The target was bacterial large ribosomal subunit protein bL21.

Target sequence: MYAVVETGGKQYRVQEGDSLVVERLDAPADGEVALERVLLVADGETCKVGTPVVDGARVVARVEKHLRGPKVTVFTYKAKKNQHRKLGHRQELTRLRIEKIEG

Starting nanobody: EVQLVESGGGVVQPGGSLRLSCAASGFTFRDYGMYWYRQAAGIERELIASINTYGGENYVDSVKGRFTISRDNSENTMYLQMNSLRAEDTGLYYCAANELYSVLTGRGTSYWGQGTLVTVSS

This is the structural model for those sequences.
């Protein structure tokens, strides 16, 4: 059994027990979250496809930790001075453990 | 009015056992994950065990195999069975409840109890 969920503008194929890293969620550490935008649920011989979401489906996950992604360098130009600038940025993320697919 | 009321704390010798209870009222208990936290003197509060709405249990390494969390949705009560107690388990034990956080709505409510004291001393 697997589902496709949408969060943070991205889609993820998940099964129960999977670890998943998504855009930061405001859920408490060690708390649980409901991912309600379920686009598809496949259970062996059956497949429910959302239009756009599968009604009544959700995925329950536990927050394992909040984390920051790798530091990336962003370059900018000052055309008048013909200079390069270097900016650091790290994406805010949440790691989830998929506990139950409902639907 | 929401209440979480811990009980069952006390003084016990190393190697002993205690059973903590957390009685809940004022919210739909079955919709909340339930949590035990411990605070020793001079240390920040730490999560030690949790039980989700489906009965899934999680423990920190320091209590695995010694502590067992459980819940009874018909009694609106969570429990913590503590076996093989050590001096390091001494502290104030708090019950907490977290509503399942909805990513769609951005909503989830949290509640805390006032704590029950556990003292492990010879």
């Amino acid at each position: 059994m697997y589902a496709v969920v949408e969060t943070g503008g991205k889609q993820y194929r998940v099964q129960e027990g999977d670890s998943l890293v998504v855009e930061r969620l405001d859920a408490p550490a060690d708390g649980e979250v409901a991912l309600e935008r379920v686009l598809l649920v496949a259970d062996g011989e059956t497949c429910k496809v959302g239009t756009p979401v599968v009604d009544g489906a959700r995925v329950v996950a536990r927050v394992e930790k909040h984390l920051r992604g790798p530091k990336v360098t962003v370059f900018t130009y000052k055309a008048k001075k013909n200079q390069h600038r270097k900016l650091g940025h790290r994406q805010e993320l949440t790691r989830l453990r998929i506990e139950k697919i409902e639907g | 009015e929401v209440q979480l009321v811990e009980s069952g704390g006390g003084v016990v010798q190393p190697g002993g056992s205690l059973r903590l209870s957390c009685a809940a009222s004022g919210f739909t208990f079955r919709d909340y994950g339930m949590y035990w936290y411990r605070q020793a003197a001079g240390i920040e509060r730490e999560l030690i065990a949790s039980i989700n709405t489906y009965g899934g249990e999680n423990y920190v390494d320091s209590v695995k195999g010694r502590f067992t969390i459980s819940r009874d949705n018909s009694e609106n009560t969570m429990y913590l069975q503590m076996n093989s107690l050590r001096a390091e388990d001494t502290g104030l034990y708090y019950c907490a409840a977290n509503e399942l956080y909805s990513v769609l709505t951005g909503r989830g409510t949290s509640y805390w109890g006032q704590g029950t004291l556990v003292t492990v001393s010879s």

None of these binders was made or assayed, so every structure and binding effect described is a prediction.

The first candidate carried p.Leu104Asp in CDR3 (numbered sequentially along the chain) and was predicted to bind far more weakly than the start. Leu104 had rested against target Glu36 and hydrogen-bonded to it through the backbone. The aspartate variant could not be placed reliably, so repulsion between the two acids was only a plausible explanation.

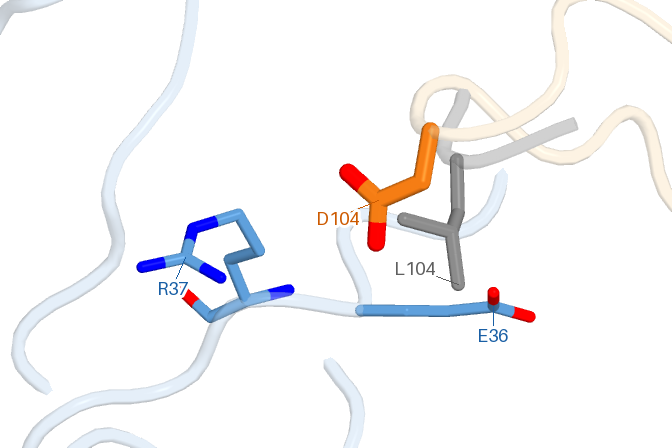
The p.Leu104Asp site, with the old side chain gray, the new one orange, and target Glu36 and Arg37 blue. The close-ups each come from a single predicted structure, whose polar contacts are dashed; the text goes by what most predictions agree on, which may be fewer bonds.

With p.Tyr101Phe, also in CDR3, predicted affinity stayed about level with the start. Either ring lay against target Asp26, Ala27 and Val33, while the backbone paired with that of target Glu32 and Ala34. The hydroxyl seemed dispensable, but tyrosine stayed.

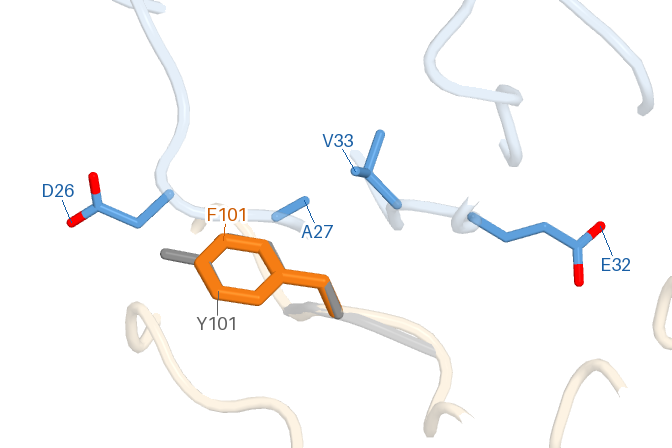
The p.Tyr101Phe site beside target Asp26, Ala27, Glu32 and Val33.

Next came p.Val103Ser in CDR3, and predicted affinity fell sharply. Valine had nestled among target Leu25, Ala34 and Leu35, with its backbone bonded to Ala34 and Glu36. No dependable binding geometry emerged for serine, whose small polar side chain probably suited this hydrophobic patch poorly.

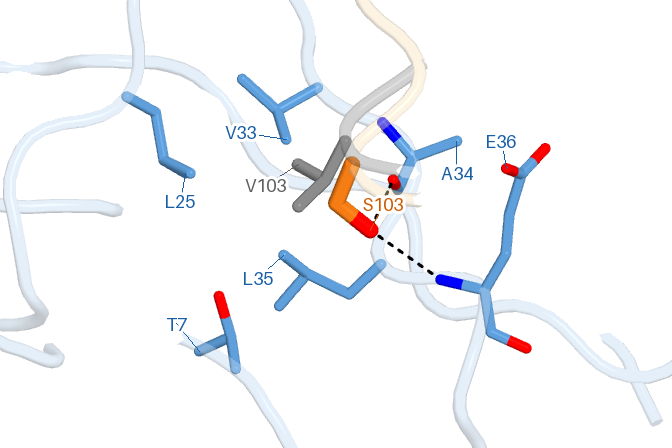
The p.Val103Ser site with target Leu25, Ala34, Leu35 and Glu36.

The CDR2 substitution p.Asn58Arg was expected to give a stronger binder than the start. Asparagine had only grazed target Arg62 and Glu99, whereas arginine lay against Arg62. The added contact apparently outweighed the cost of bringing two positive charges together, and this candidate became the running best.

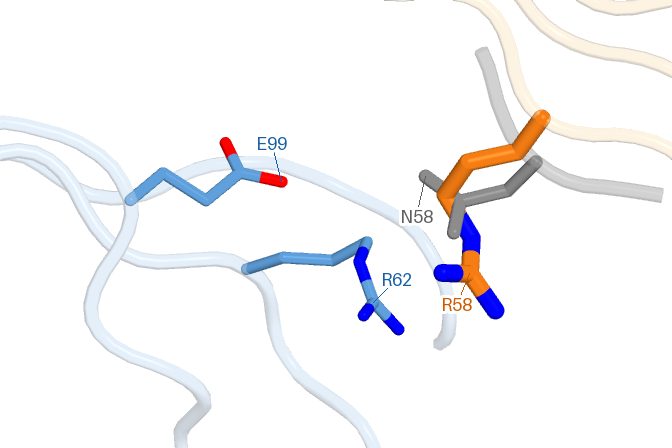
The p.Asn58Arg site near target Arg62 and Glu99.

On this new background, p.Tyr101Phe left predicted affinity essentially unchanged and was not kept. Here tyrosine had also hydrogen-bonded to the backbone of target Asp26. Phenylalanine gave up that bond but preserved the other contacts, again suggesting that the ring mattered more than its hydroxyl.

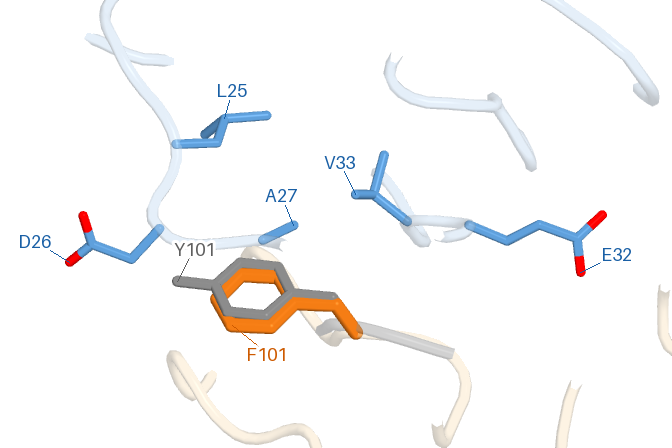
The p.Tyr101Phe site among target Leu25, Asp26, Ala27 and Val33.

Retried alongside binder Arg58, p.Leu104Asp was expected to make a much weaker binder. Leucine had touched both Glu36 and Arg37 of the target. Despite that potential positive partner, the aspartate variant again had no trustworthy placement.

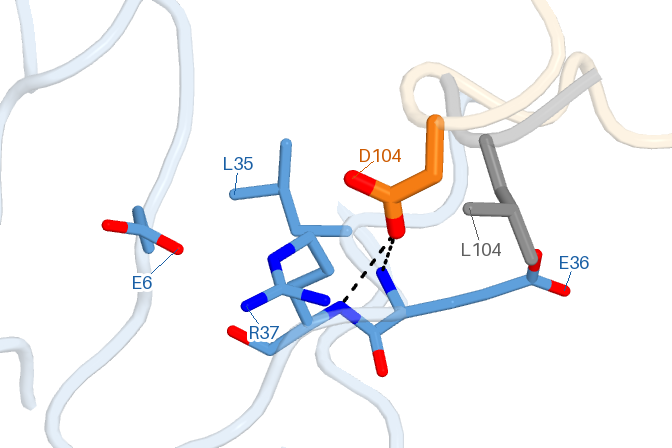
The p.Leu104Asp site with target Leu35, Glu36 and Arg37.

After p.Asn52Gly in CDR2, predicted affinity rose. Asparagine had hydrogen-bonded to target Glu32, which glycine scarcely reached. However, binder Thr53 now bonded to Glu32 through both backbone and side chain, and binder Ser50 gained a bond to target Arg62. Removing a side chain may have let the loop settle into a better fit. Gly52 joined Arg58 in the running best.

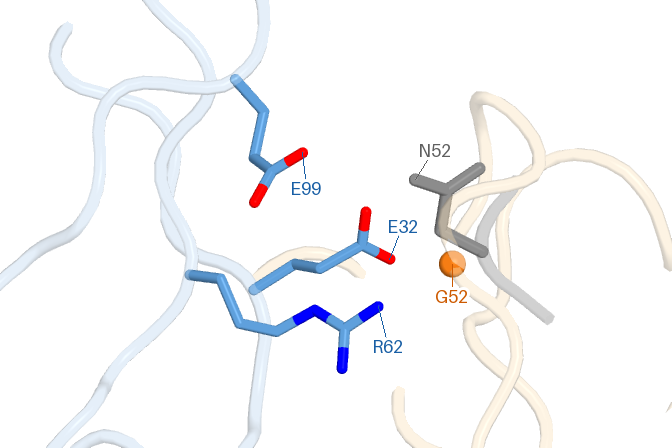
The p.Asn52Gly site near target Glu32, Arg62 and Glu99.

A candidate with p.Arg58Lys was predicted to bind about as tightly as the running best. In the Gly52 background, binder Arg58 had formed salt bridges with target Asp30 and Glu99. Lysine lost these yet still leaned on target Arg62, suggesting that the bridges added little.

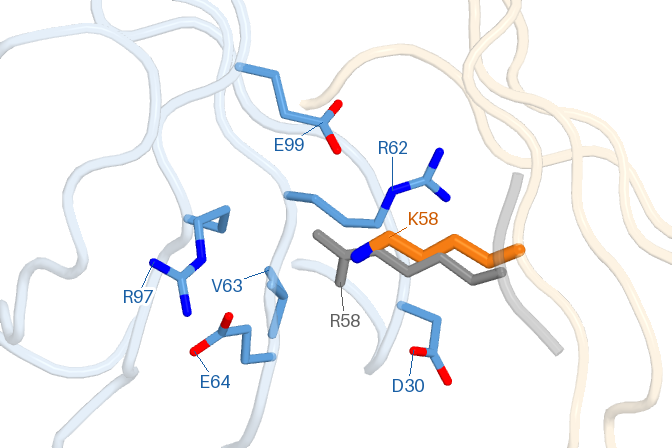
The p.Arg58Lys site with target Asp30, Arg62 and Glu99.

Removing the charge with p.Arg58Ile made no appreciable difference to predicted affinity. Isoleucine kept the contact with target Arg62, shedding both the salt bridges and the like-charge pairing. Hydrogen bonds to Arg62 from binder Ser50 and Gly56 also disappeared, so losses and relief from repulsion may have balanced.

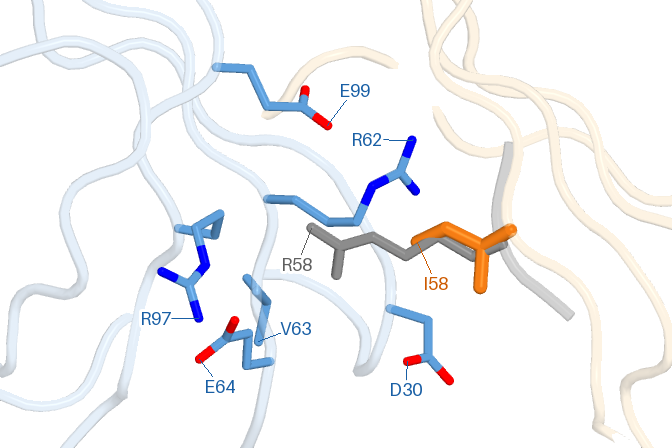
The p.Arg58Ile site beside target Asp30, Arg62 and Glu99.

The p.Arg58His candidate was expected to be a comparable binder too. Histidine touched and hydrogen-bonded to target Arg62, while the same bridges and neighboring bonds were lost. Arginine, lysine, isoleucine and histidine all packed against Arg62, which pointed to contact as more important than charge. The running best retained arginine.

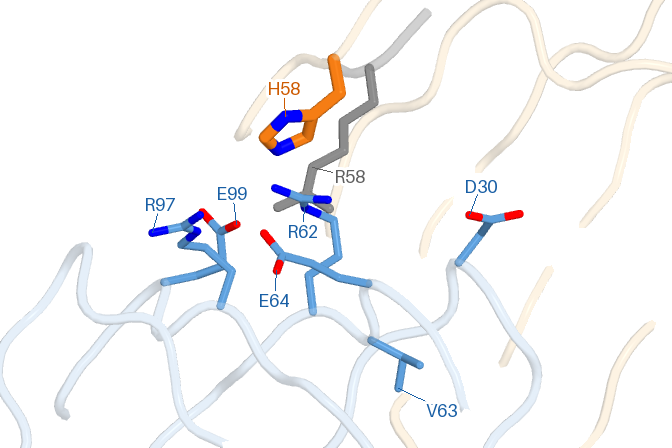
The p.Arg58His site near target Asp30, Arg62 and Glu99.

Back in CDR3, p.Ser102Gly made predicted affinity fall steeply. Serine's hydrogen bond to target Glu36 vanished, leaving glycine with almost no contact. Binder Ser50 and Gly56 also lost their bonds to target Arg62, and binder Tyr54 came away from target Lys100. Extra loop flexibility may have compounded the missing bond.

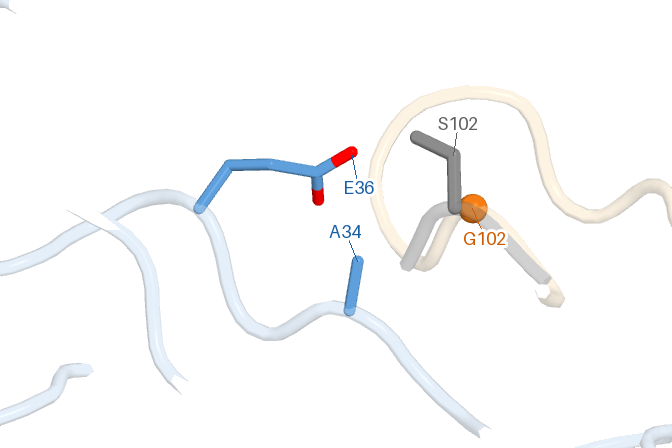
The p.Ser102Gly site with target Ala34 and Glu36.

With p.Leu100Ser in CDR3, the nanobody was predicted to bind much more weakly. Leucine had covered target Glu32, Val33, Ala34 and Val60, while serine reached only Glu32, and several other contacts shifted. Serine did hydrogen-bond to that glutamate, but this apparently could not replace the buried nonpolar surface.

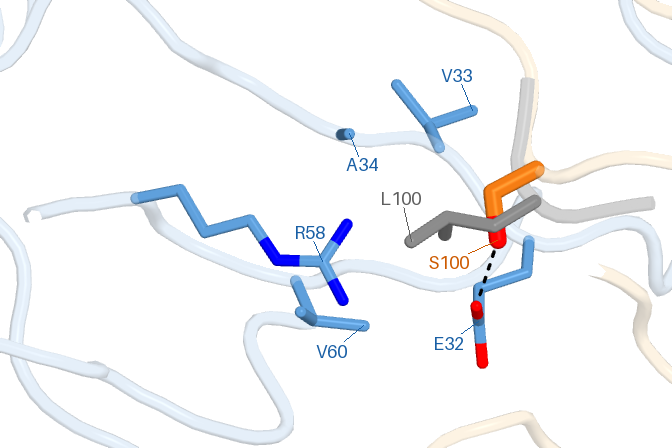
The p.Leu100Ser site among target Glu32, Val33, Ala34 and Val60.

The substitution p.Tyr101Glu brought a large fall in predicted affinity. Glutamate kept the backbone pairing and the contact with target Ala27, but no longer covered Asp26 or Val33. Binder Val103 and Leu104 also lost their backbone bonds to target Glu36. Losing the ring was the likely cause, perhaps aggravated by placing an acid near Asp26.

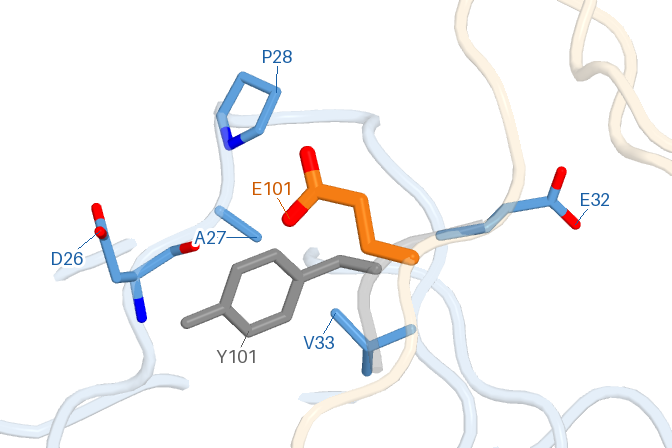
The p.Tyr101Glu site beside target Asp26, Ala27, Glu32 and Val33.

The candidate bearing p.Gly56Asn in CDR2 was predicted to bind more tightly. Glycine's backbone bond to target Arg62 gave way to a hydrogen bond from asparagine to target Glu99. Binder Tyr54 switched its bond from target Glu102 to Glu99, and binder Ser50 released Arg62. Gathering donors around one carboxylate seemed a worthwhile trade, and Asn56 was carried forward in the running best.

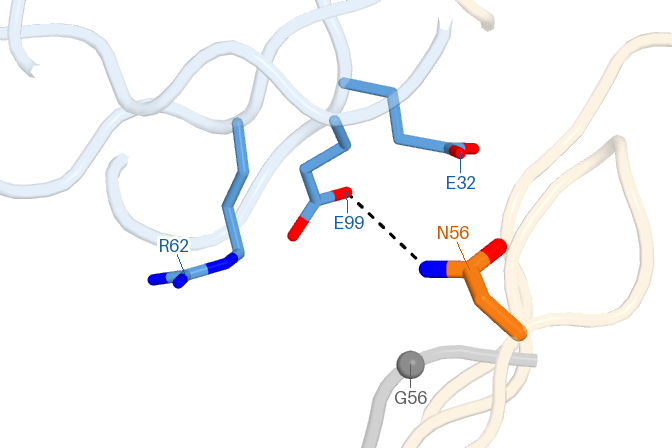
The p.Gly56Asn site with target Glu32, Arg62 and Glu99.

In CDR1, p.Tyr35Asn was expected to produce a far weaker binder. Tyrosine had pressed against target Asp30 and hydrogen-bonded to its backbone, whereas the shorter asparagine hardly reached it. Binder Tyr54 also swung back from target Glu99 to Glu102. A new bond from binder Tyr37 to Asp30 evidently did not compensate.

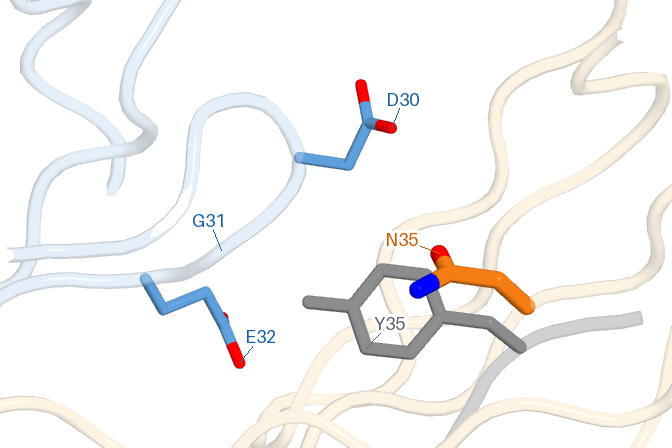
The p.Tyr35Asn site near target Asp30, Gly31 and Glu32.

For p.Asn98Tyr in CDR3, predicted affinity held roughly steady. Both side chains sat against target Pro28, and the larger ring found no additional partner. Asparagine remained in place.

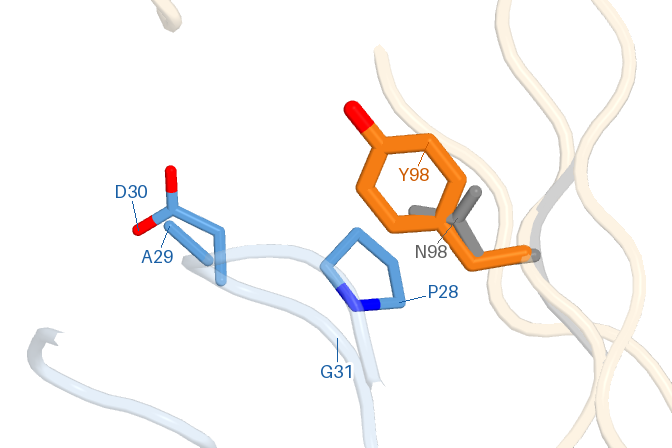
The p.Asn98Tyr site beside target Pro28, Ala29 and Asp30.

Introducing p.Ser102Tyr lowered predicted affinity. The ring lay against target Ala34 and Glu36 and hydrogen-bonded to the target's own Arg58, but serine's bond to Glu36 was gone. That bond appeared to be worth more than the new contacts.

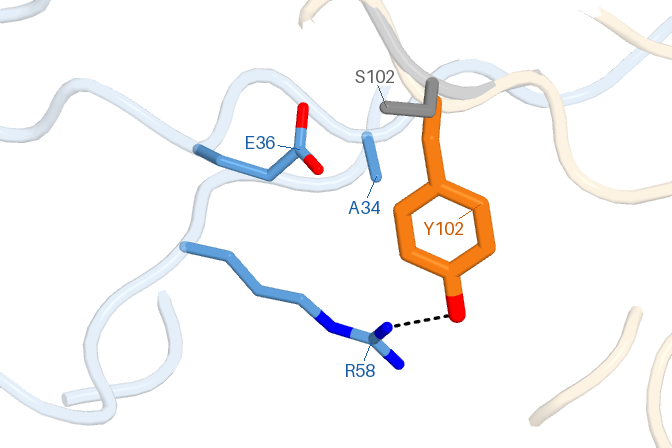
The p.Ser102Tyr site with target Ala34, Glu36 and Arg58.

The p.Ser102Lys candidate was predicted to bind more weakly than the running best. Despite its complementary charge, lysine merely rested against target Glu36 without a salt bridge, and binder Val103 and Leu104 lost their backbone bonds to it. Like glycine and tyrosine, it failed to reproduce serine's hydrogen bond.

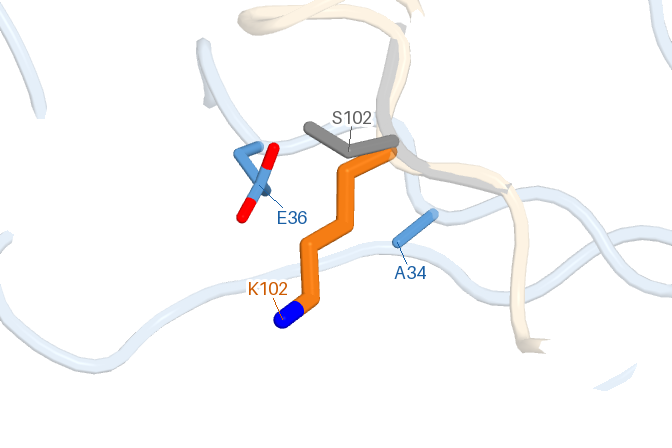
The p.Ser102Lys site near target Ala34 and Glu36.

With p.Tyr101Val, predicted affinity fell a long way. Valine preserved the backbone pairing but packed only against target Ala27, and the bonds from binder Val103 and Leu104 to target Glu36 were lost. Because this neutral residue behaved much like glutamate, the missing ring explained both results better than charge did.

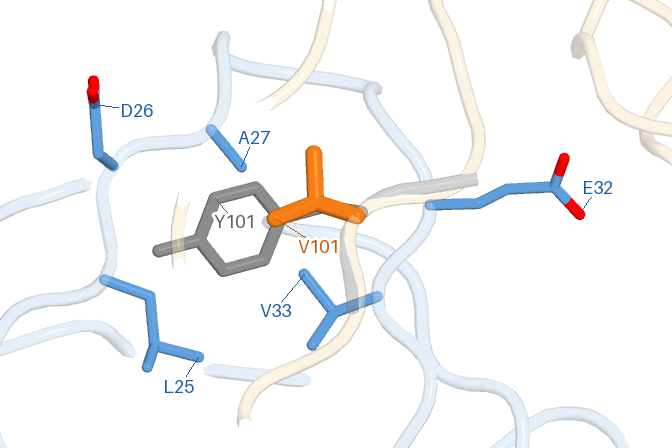
The p.Tyr101Val site among target Leu25, Asp26, Ala27 and Val33.

The best design overall was p.Asn52Gly/p.Gly56Asn/p.Asn58Arg, with every substitution in CDR2. It was expected to be a far stronger binder than the start, and its interface was modelled with confidence.

Final nanobody: EVQLVESGGGVVQPGGSLRLSCAASGFTFRDYGMYWYRQAAGIERELIASIGTYGNERYVDSVKGRFTISRDNSENTMYLQMNSLRAEDTGLYYCAANELYSVLTGRGTSYWGQGTLVTVSS

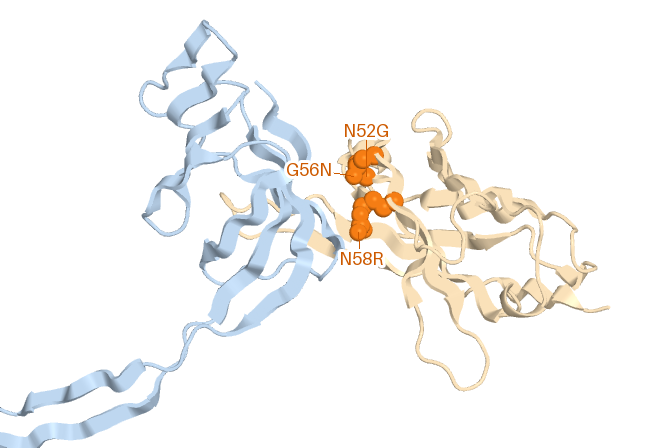
The whole final complex, with the target pale blue, the binder pale orange and the side chains that differ from the start as orange spheres.

Taken together, the predictions favored a CDR3 whose backbone paired with the target strand at Glu32 and Ala34. Around that pairing they preferred hydrophobic binder residues Leu100 and Val103, an aromatic ring at position 101, and the small hydroxyl side chain of Ser102 bonded to target Glu36. Binder Tyr35 supplied the reach to target Asp30.

The predicted gains lay in CDR2: glycine at binder position 52, asparagine at 56 to bond with target Glu99, and a side chain at 58, charged or not, able to lie against target Arg62. The predictions argued against shrinking binder Tyr35, putting serine at 100 or 103, removing the ring at 101, trading Ser102 for glycine or a bulky residue, and placing aspartate at 104 beside target Glu36.